The starting design is an 81-residue minibinder that lays two helices against a largely helical surface of dUTPase from Fructilactobacillus fructivorans.

Target sequence: MNISKMVSDTVNLYRQLDAKDQKIWKPGTHVSSSYVSLNIHMSELAKSSGMLKTDITVPSGNRDYQLENYVKTLRDFLLIANLQSWTDIIDVDEQTLNKLSAMKKTDDLNSLYLSMLNMLLKSYYEKSKIGYKHAWTLFLKFGIVDLGFQAEEITDKFDEMIQNDLNTVLDNH

Starting binder: HDDDDDDEIDELLEDAYENLDFAFIAIFLELNARRAKGGDGDDNDEIIRAMERILEALEELLELFMEIIEARKRARRARRQ

Co-folded model of the target and the binder:
Amino acid sequence: MNISKMVSDTVNLYRQLDAKDQKIWKPGTHVSSSYVSLNIHMSELAKSSGMLKTDITVPSGNRDYQLENYVKTLRDFLLIANLQSWTDIIDVDEQTLNKLSAMKKTDDLNSLYLSMLNMLLKSYYEKSKIGYKHAWTLFLKFGIVDLGFQAEEITDKFDEMIQNDLNTVLDNH
Amino acid sequence: HDDDDDDEIDELLEDAYENLDFAFIAIFLELNARRAKGGDGDDNDEIIRAMERILEALEELLELFMEIIEARKRARRARRQ
Repeated sequence: MNISKMVSDTVNLYRQLDAKDQKIWKPGTHVSSSYVSLNIHMSELAKSSGMLKTDITVPSGNRDYQLENYVKTLRDFLLIANLQSWTDIIDVDEQTLNKLSAMKKTDDLNSLYLSMLNMLLKSYYEKSKIGYKHAWTLFLKFGIVDLGFQAEEITDKFDEMIQNDLNTVLDNH
Repeated sequence: HDDDDDDEIDELLEDAYENLDFAFIAIFLELNARRAKGGDGDDNDEIIRAMERILEALEELLELFMEIIEARKRARRARRQ
């Protein structure tokens, strides 16, 4: 996973979208809007993951739909890190992947989800860079360990979705 | 001093920071699992309190390492001007 490239691609996509919609962000509203978007996509990811075992009216999504929701959430993480100048703490290298692979699957995914929300809210309201790092580590664990995504398939899906969304933005001009 | 030695120190600090973050998360998740099982025994309560103290210490270390890393980044930028 090349996080630096993914940040650049994410920032470029959202700049193209803002330009197409003639969006001008008031001070602080881009960050707060991006946190709301992150919360929405995290909720869709949680729903598709099957962690809500008692909901018979909302089946878990298939693996590709789960990966799509994971990548939507990933893009929000990357955009927020760029807006807050926290891109130095979200890097993923071989040692990071080795540390993740040593972690066991989470017994209680509801607790993991609520922990991510708590850490993200600390990062928003308290400007906690450390809280954001914690949320990022939980997010990586959830995808790679608990949902079992390979780093390569996350990258491939990210690149596919970026390209498809760029084509949509440019074609609708 | 040369920039190669500073680069090596900064890489060690960033790696140590990541190790501390992973340790925090591993203990944090184990603590949540213990609380969810709801043991009432005195031994379980003592383990939970010990884990809470460890998490507080880890958070203090994370704050210290972040401050050091950022102070060194500021010092390196000042030298380049």

The binder's first helix makes most of the contacts. Its Phe22 lies against the target's Leu100 and Met103, its Ile25 against His134, Thr137 and Leu138, and its Leu29 against Leu138 and Lys141. The second helix runs past the target's Lys129 and Ile130, and several binder carboxylates pair with target lysines. All structures and binding effects here come from computational prediction, with nothing measured at the bench. Each candidate is compared with the parent sequence, meaning the best design up to that point.

## Candidate 1: L62E

Leu62, on the binder's second helix, rests against the target's Ile130. With glutamate there, the design is predicted to bind more tightly. Glu62 keeps the Ile130 contact and adds a hydrogen bond to the target's His134, while the binder's Glu59 gains a salt bridge to the target's Lys122. The site probably suits a side chain with a nonpolar stem and a polar tip. L62E joins the parent sequence.

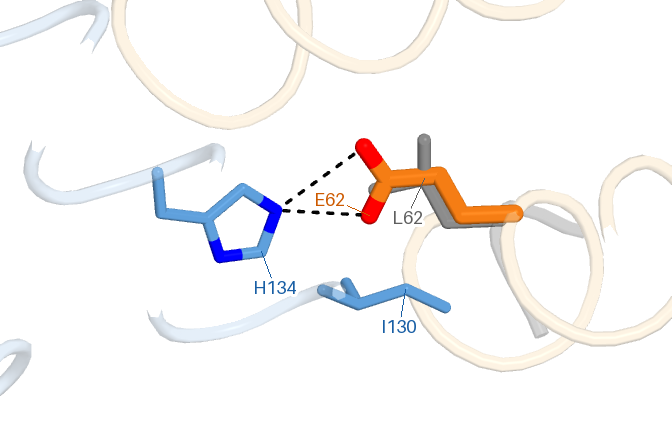
L62E beside the target's Ile130 and His134, with the old side chain in gray, the new one in orange and target residues in blue. These views use one predicted model apiece and draw its polar contacts as dashes; the text goes by what most predictions agree on, which may be fewer bonds.

## Candidate 2: Y17D/F24S/I25Y/E62Q

In the parent, Tyr17 touches the target's Ile130 and Lys133, Phe24 and Glu62 meet His134, and Ile25 sits among Met119, His134, Thr137 and Leu138. This candidate is predicted to bind far more weakly and is dropped. It has no reliable placement on the target, so there are no new contacts to read. Removing two aromatic rings while crowding the Ile25 site could be responsible, but the four changes cannot be separated.

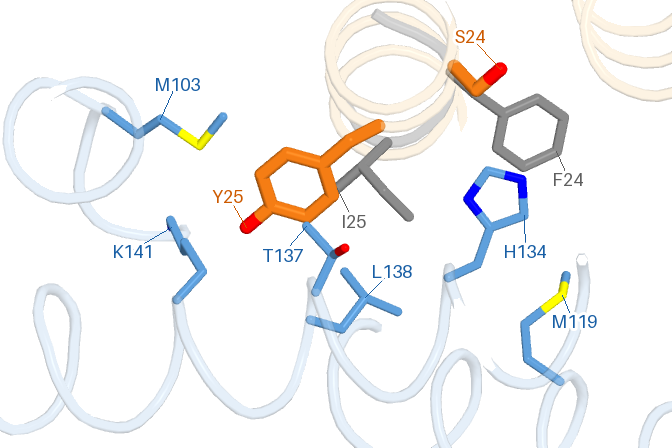
I25Y and F24S with the target's Met119, His134, Thr137 and Leu138.

## Candidate 3: F22L

The binder's Phe22 spreads across the target's Thr96, Lys99, Leu100, Met103 and Thr137. Predicted binding is about the same with leucine, and the parent stays. Leu22 reaches only Lys99 and Leu100, while the binder's Ile25 picks up Met103. A smaller hydrophobic side chain apparently covers enough of this patch.

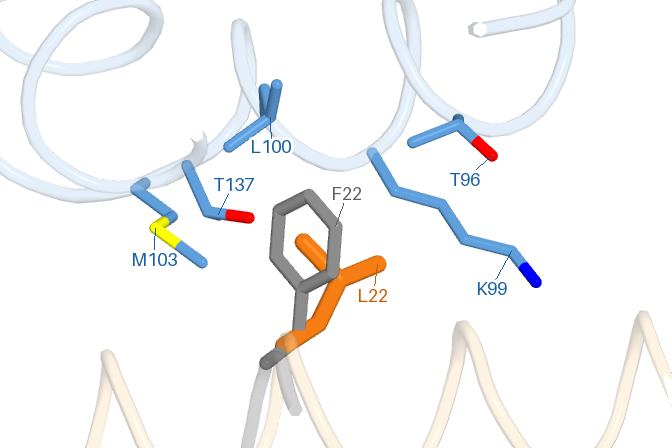
F22L with the target's Thr96, Lys99, Leu100, Met103 and Thr137.

## Candidate 4: E59R

This substitution reverses the charge of Glu59, which pairs with the target's Lys122. The candidate is predicted to bind about as well as the parent and is not kept. Arg59 finds no lasting partner, so the lost salt bridge seems to be worth little, as is common for ion pairs exposed to water.

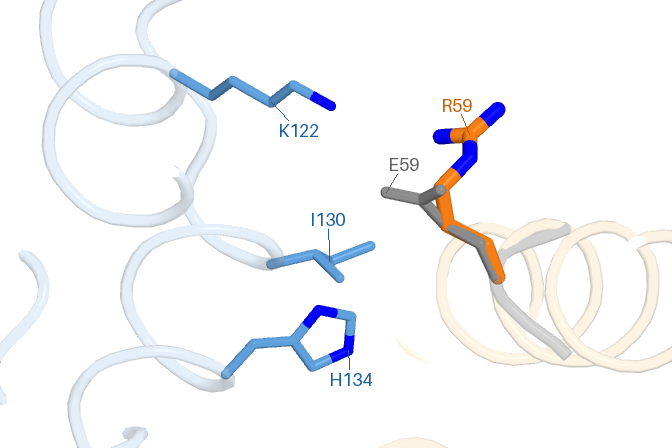
E59R near the target's Lys122, Ile130 and His134.

## Candidate 5: E18Q/D21T

The binder's Glu18 hydrogen bonds to the target's Thr96 and pairs with Lys99, but lies near the negative Asp93. Its Asp21 engages the target's Lys133 and Thr137. Neutralizing both leaves predicted binding essentially unchanged, so the parent stands. Gln18 hydrogen bonds to Thr96 and Lys133, and Thr21 to Lys133. These bonds, along with relief from Asp93, may offset the lost salt bridges.

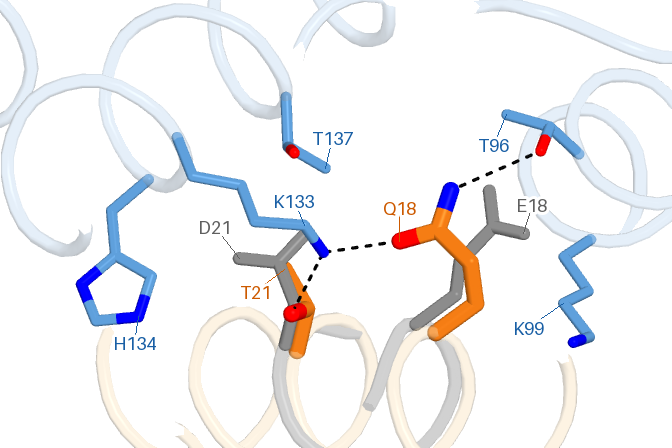
E18Q/D21T with the target's Thr96, Lys99, Lys133 and Thr137.

## Candidate 6: I25Q/M66L

Ile25 is nestled among the target's Met119, His134, Thr137 and Leu138, and the binder's Met66 leans on the target's Lys129. The pair is predicted to bind much more weakly and is discarded. Gln25 holds only His134, with a hydrogen bond to its backbone, whereas Leu66 keeps Lys129 and adds Ile89. Putting a polar amide in a largely nonpolar site is the likelier cause, though neither change is tested alone.

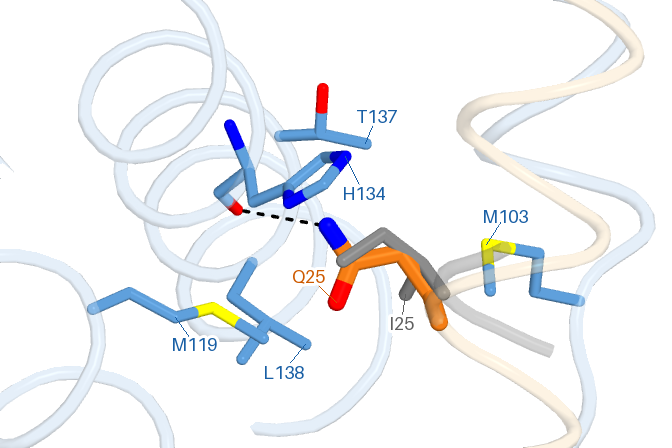
I25Q with the target's Met119, His134, Thr137 and Leu138.

## Candidate 7: E18Y/F22Y

Tyrosines replace Glu18, the partner of the target's Thr96 and Lys99, and Phe22, which covers the patch around Leu100. The result is predicted to bind more weakly, and the parent is retained. Tyr18 only grazes the target's Asp91, Asp93 and Thr96. Tyr22 keeps Lys99 and Met103 but loses Thr96, Leu100 and Thr137, perhaps because its hydroxyl is awkward to bury. Either substitution could contribute.

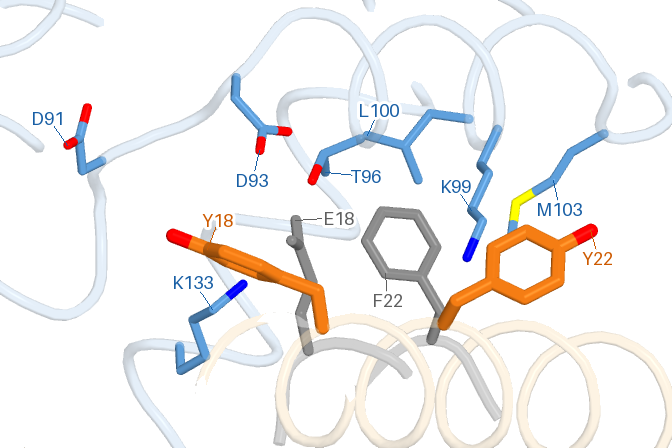
E18Y/F22Y with the target's Asp93, Thr96, Lys99, Leu100 and Met103.

## Candidate 8: E18D/F22H/F24Y/E59R

Glu18 and Phe22 again give up their places near the target's Thr96, Lys99 and Leu100, joined by Phe24 at His134 and Glu59 at Lys122. This combination is predicted to bind more weakly and goes no further. Asp18 switches to the target's Lys133, Tyr24 stays on His134, and Arg59 hardly reaches the surface. His22, like Tyr22, loses Leu100. Since E59R alone makes little difference, suspicion falls on the first helix, especially the more polar ring at 22.

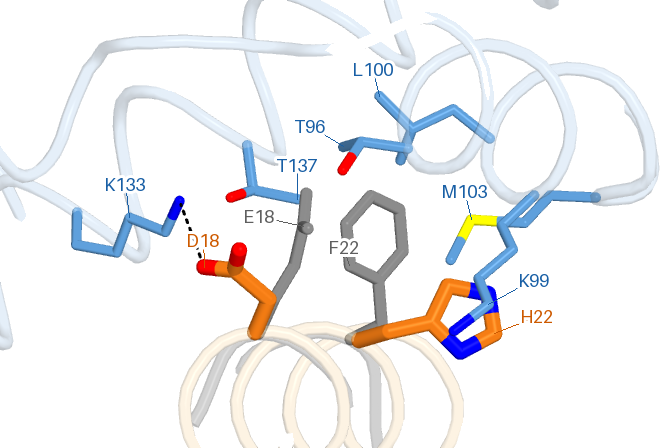
F22H and E18D with the target's Thr96, Lys99, Leu100, Met103 and Lys133.

## Candidate 9: F22K

Here Phe22, in contact with the target's Lys99, Leu100 and Met103 among others, changes on its own. The lysine variant is predicted to bind more weakly and is set aside. Lys22 touches Lys99 and Met103 but misses Leu100, and brings a positive charge near Lys99. Tyrosine and histidine also miss Leu100 while leucine keeps it, which suggests that nonpolar contact with this residue matters.

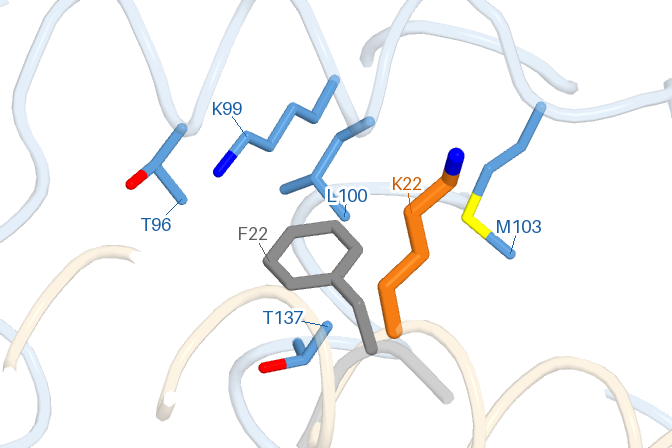
F22K with the target's Lys99, Leu100 and Met103.

## Candidate 10: L29P/A36V/E62K/E70Q

Leu29 lies against the target's Leu138 and Lys141, Ala36 brushes Asp108, Glu62 bonds to His134, and Glu70 pairs with Lys129 close to Asp88. The candidate is predicted to bind far more weakly, leaving the parent in place. Pro29 touches the target's Leu112 instead, and the binder's Ile25 loses Met119 and His134. Val36 makes no consistent contact, Lys62 still bonds to His134, and Gln70 bonds to Asp88. Proline is the main suspect, since it interrupts a helix's backbone hydrogen bonding.

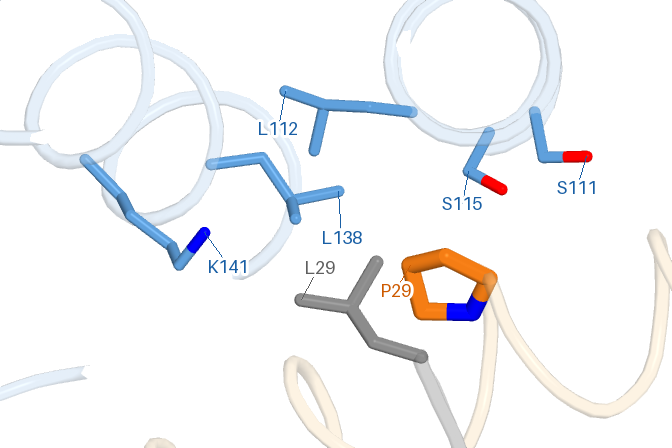
L29P with the target's Leu112, Leu138 and Lys141.

## Candidate 11: F24Y/N32Q

On the first helix, Phe24 rests on the target's His134 and Asn32 hydrogen bonds to Ser115. With both substitutions the design is predicted to bind more tightly, and it becomes the parent sequence. Tyr24 keeps His134. Gln32, longer by one methylene, retains Ser115 and also lies against the target's Ser111, bonding to its backbone. That reach may help, but so may Tyr24 or the accompanying shift of the binder's Glu18 away from Asp93 and toward Lys133.

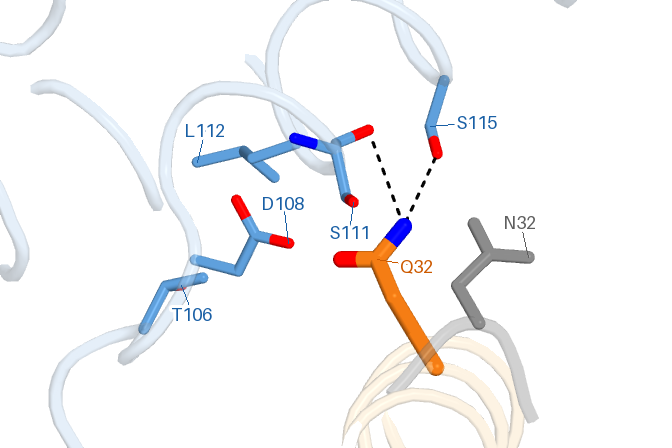
N32Q with the target's Ser111, Leu112 and Ser115.

## Candidate 12: N19E/L29E/E63I/M66I

Asn19 hydrogen bonds to the target's Lys99, Leu29 meets Leu138 and Lys141, Glu63 touches Ile130, and Met66 touches Lys129. The new sequence is predicted to bind much more weakly and is rejected. Glu19 and Glu29 form salt bridges to Lys99 and Lys141, Ile63 only skims Ile130, and Ile66 moves onto it. However, Glu29 loses Leu138, as Pro29 does, and the binder's Gln32 loses Ser111. The new ion pairs probably cannot repay the lost nonpolar contact, although the second-helix changes may share the blame.

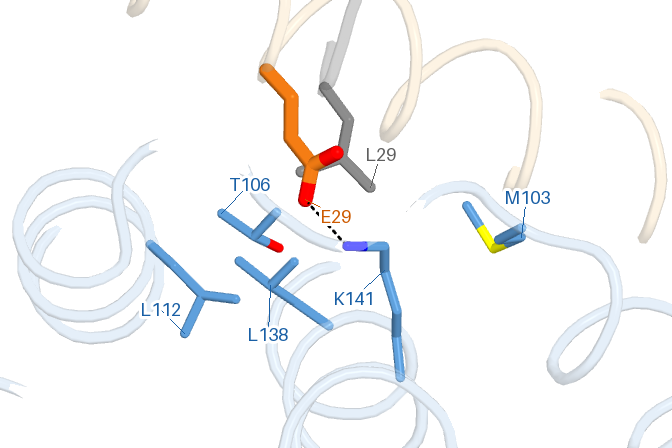
L29E with the target's Leu112, Leu138 and Lys141.

## Candidate 13: A26E

The binder's Ala26 makes only glancing contact with the target's Met103. Glutamate brings no real change in predicted binding, and the parent is kept. Glu26 is just as marginal a contact. The binder's Gln32 lets go of the target's Ser111 without a net cost, a reason not to lean too hard on that interaction.

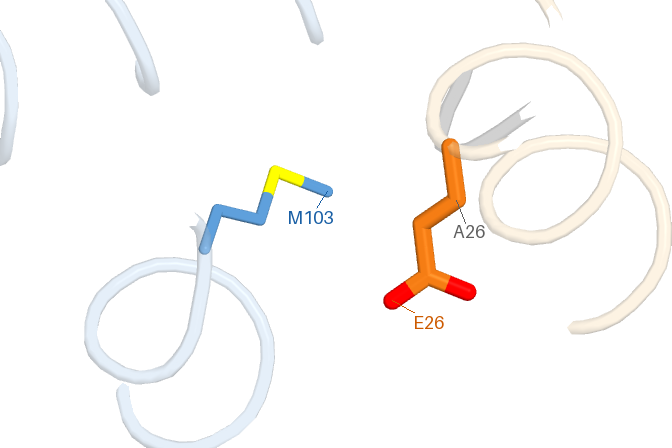
A26E beside the target's Met103.

## Candidate 14: F22L

This substitution returns in the current parent, where Phe22 touches the target's Lys99, Leu100 and Met103. It is again predicted to bind about equally well and is not adopted. Leu22 meets Thr96, Lys99 and Leu100, and the binder's Ile25 takes up Met103 as before. Hydrophobic character seems to count for more here than an aromatic ring.

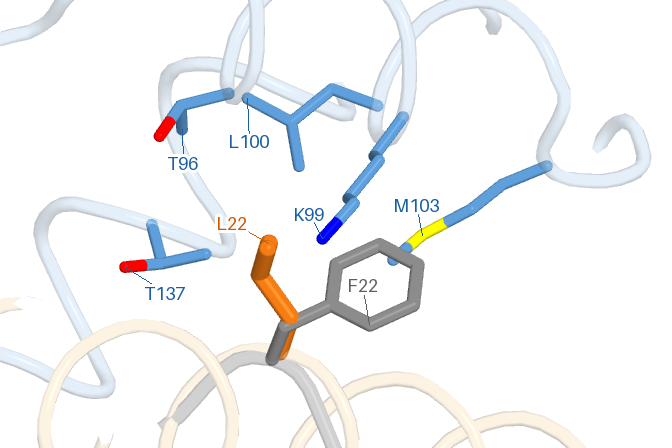
F22L among the target's Thr96, Lys99, Leu100 and Met103.

## Candidate 15: A26E/I27T/F28L/A36H

Ala26 grazes the target's Met103, Phe28 lies against Ser115 and Met119, and neither Ile27 nor Ala36 has a stable target contact. Together, the substitutions are predicted to bind more tightly and are carried forward. His36 now rests against the target's Asp108, and the binder's Phe22 regains Thr96 and Thr137. Glu26 stays peripheral, Thr27 has no partner, and Leu28 only brushes Ser115 and Met119. His36 may usefully extend the interface, but the contacts do not fully explain the gain, and only A26E has been tried alone, to no clear effect.

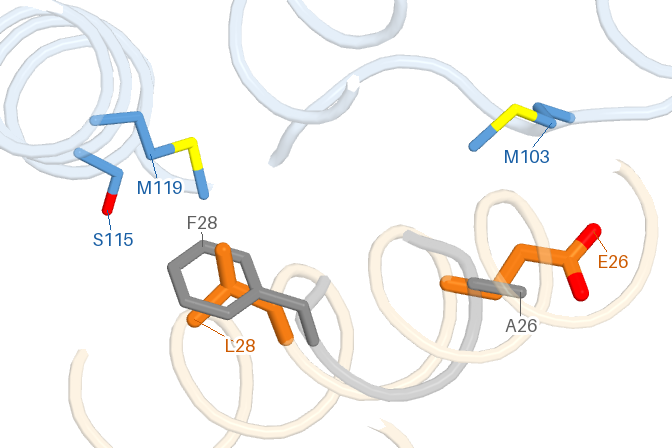
F28L and A26E with the target's Met103, Ser115 and Met119.

## The resulting design

Candidate 15 is the best overall, carrying F24Y/A26E/I27T/F28L/N32Q/A36H/L62E. It is predicted to bind far more tightly than the starting design, and its interface is modelled with confidence.

Final binder: HDDDDDDEIDELLEDAYENLDFAYIETLLELQARRHKGGDGDDNDEIIRAMERILEALEELEELFMEIIEARKRARRARRQ

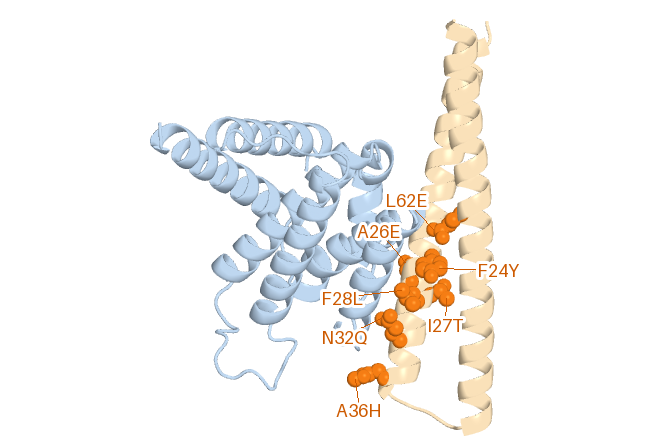
The final complex, with the target in pale blue, the binder in pale orange and side chains that differ from the start as orange spheres.

## What this target wants

The predictions favor a nonpolar stripe along the binder's first helix: phenylalanine or leucine at 22 against the target's Leu100, with Ile25 and Leu29 against Leu138. Around it, they favor Glu62 hydrogen bonding to the target's His134. Tyr24 on His134, Gln32 at Ser111 and Ser115, and His36 at Asp108 also belong to favored designs, though each arrives with other changes. The binder's charges at 18, 21 and 59 look negotiable, as do the side chain at 26 and the ring at 28.

The predictions argue against polar or charged side chains at 22, 25 and 29, even where they gain a hydrogen bond or salt bridge, and against proline within the first helix. That evidence is most direct at 22, since 25 and 29 change only in combinations.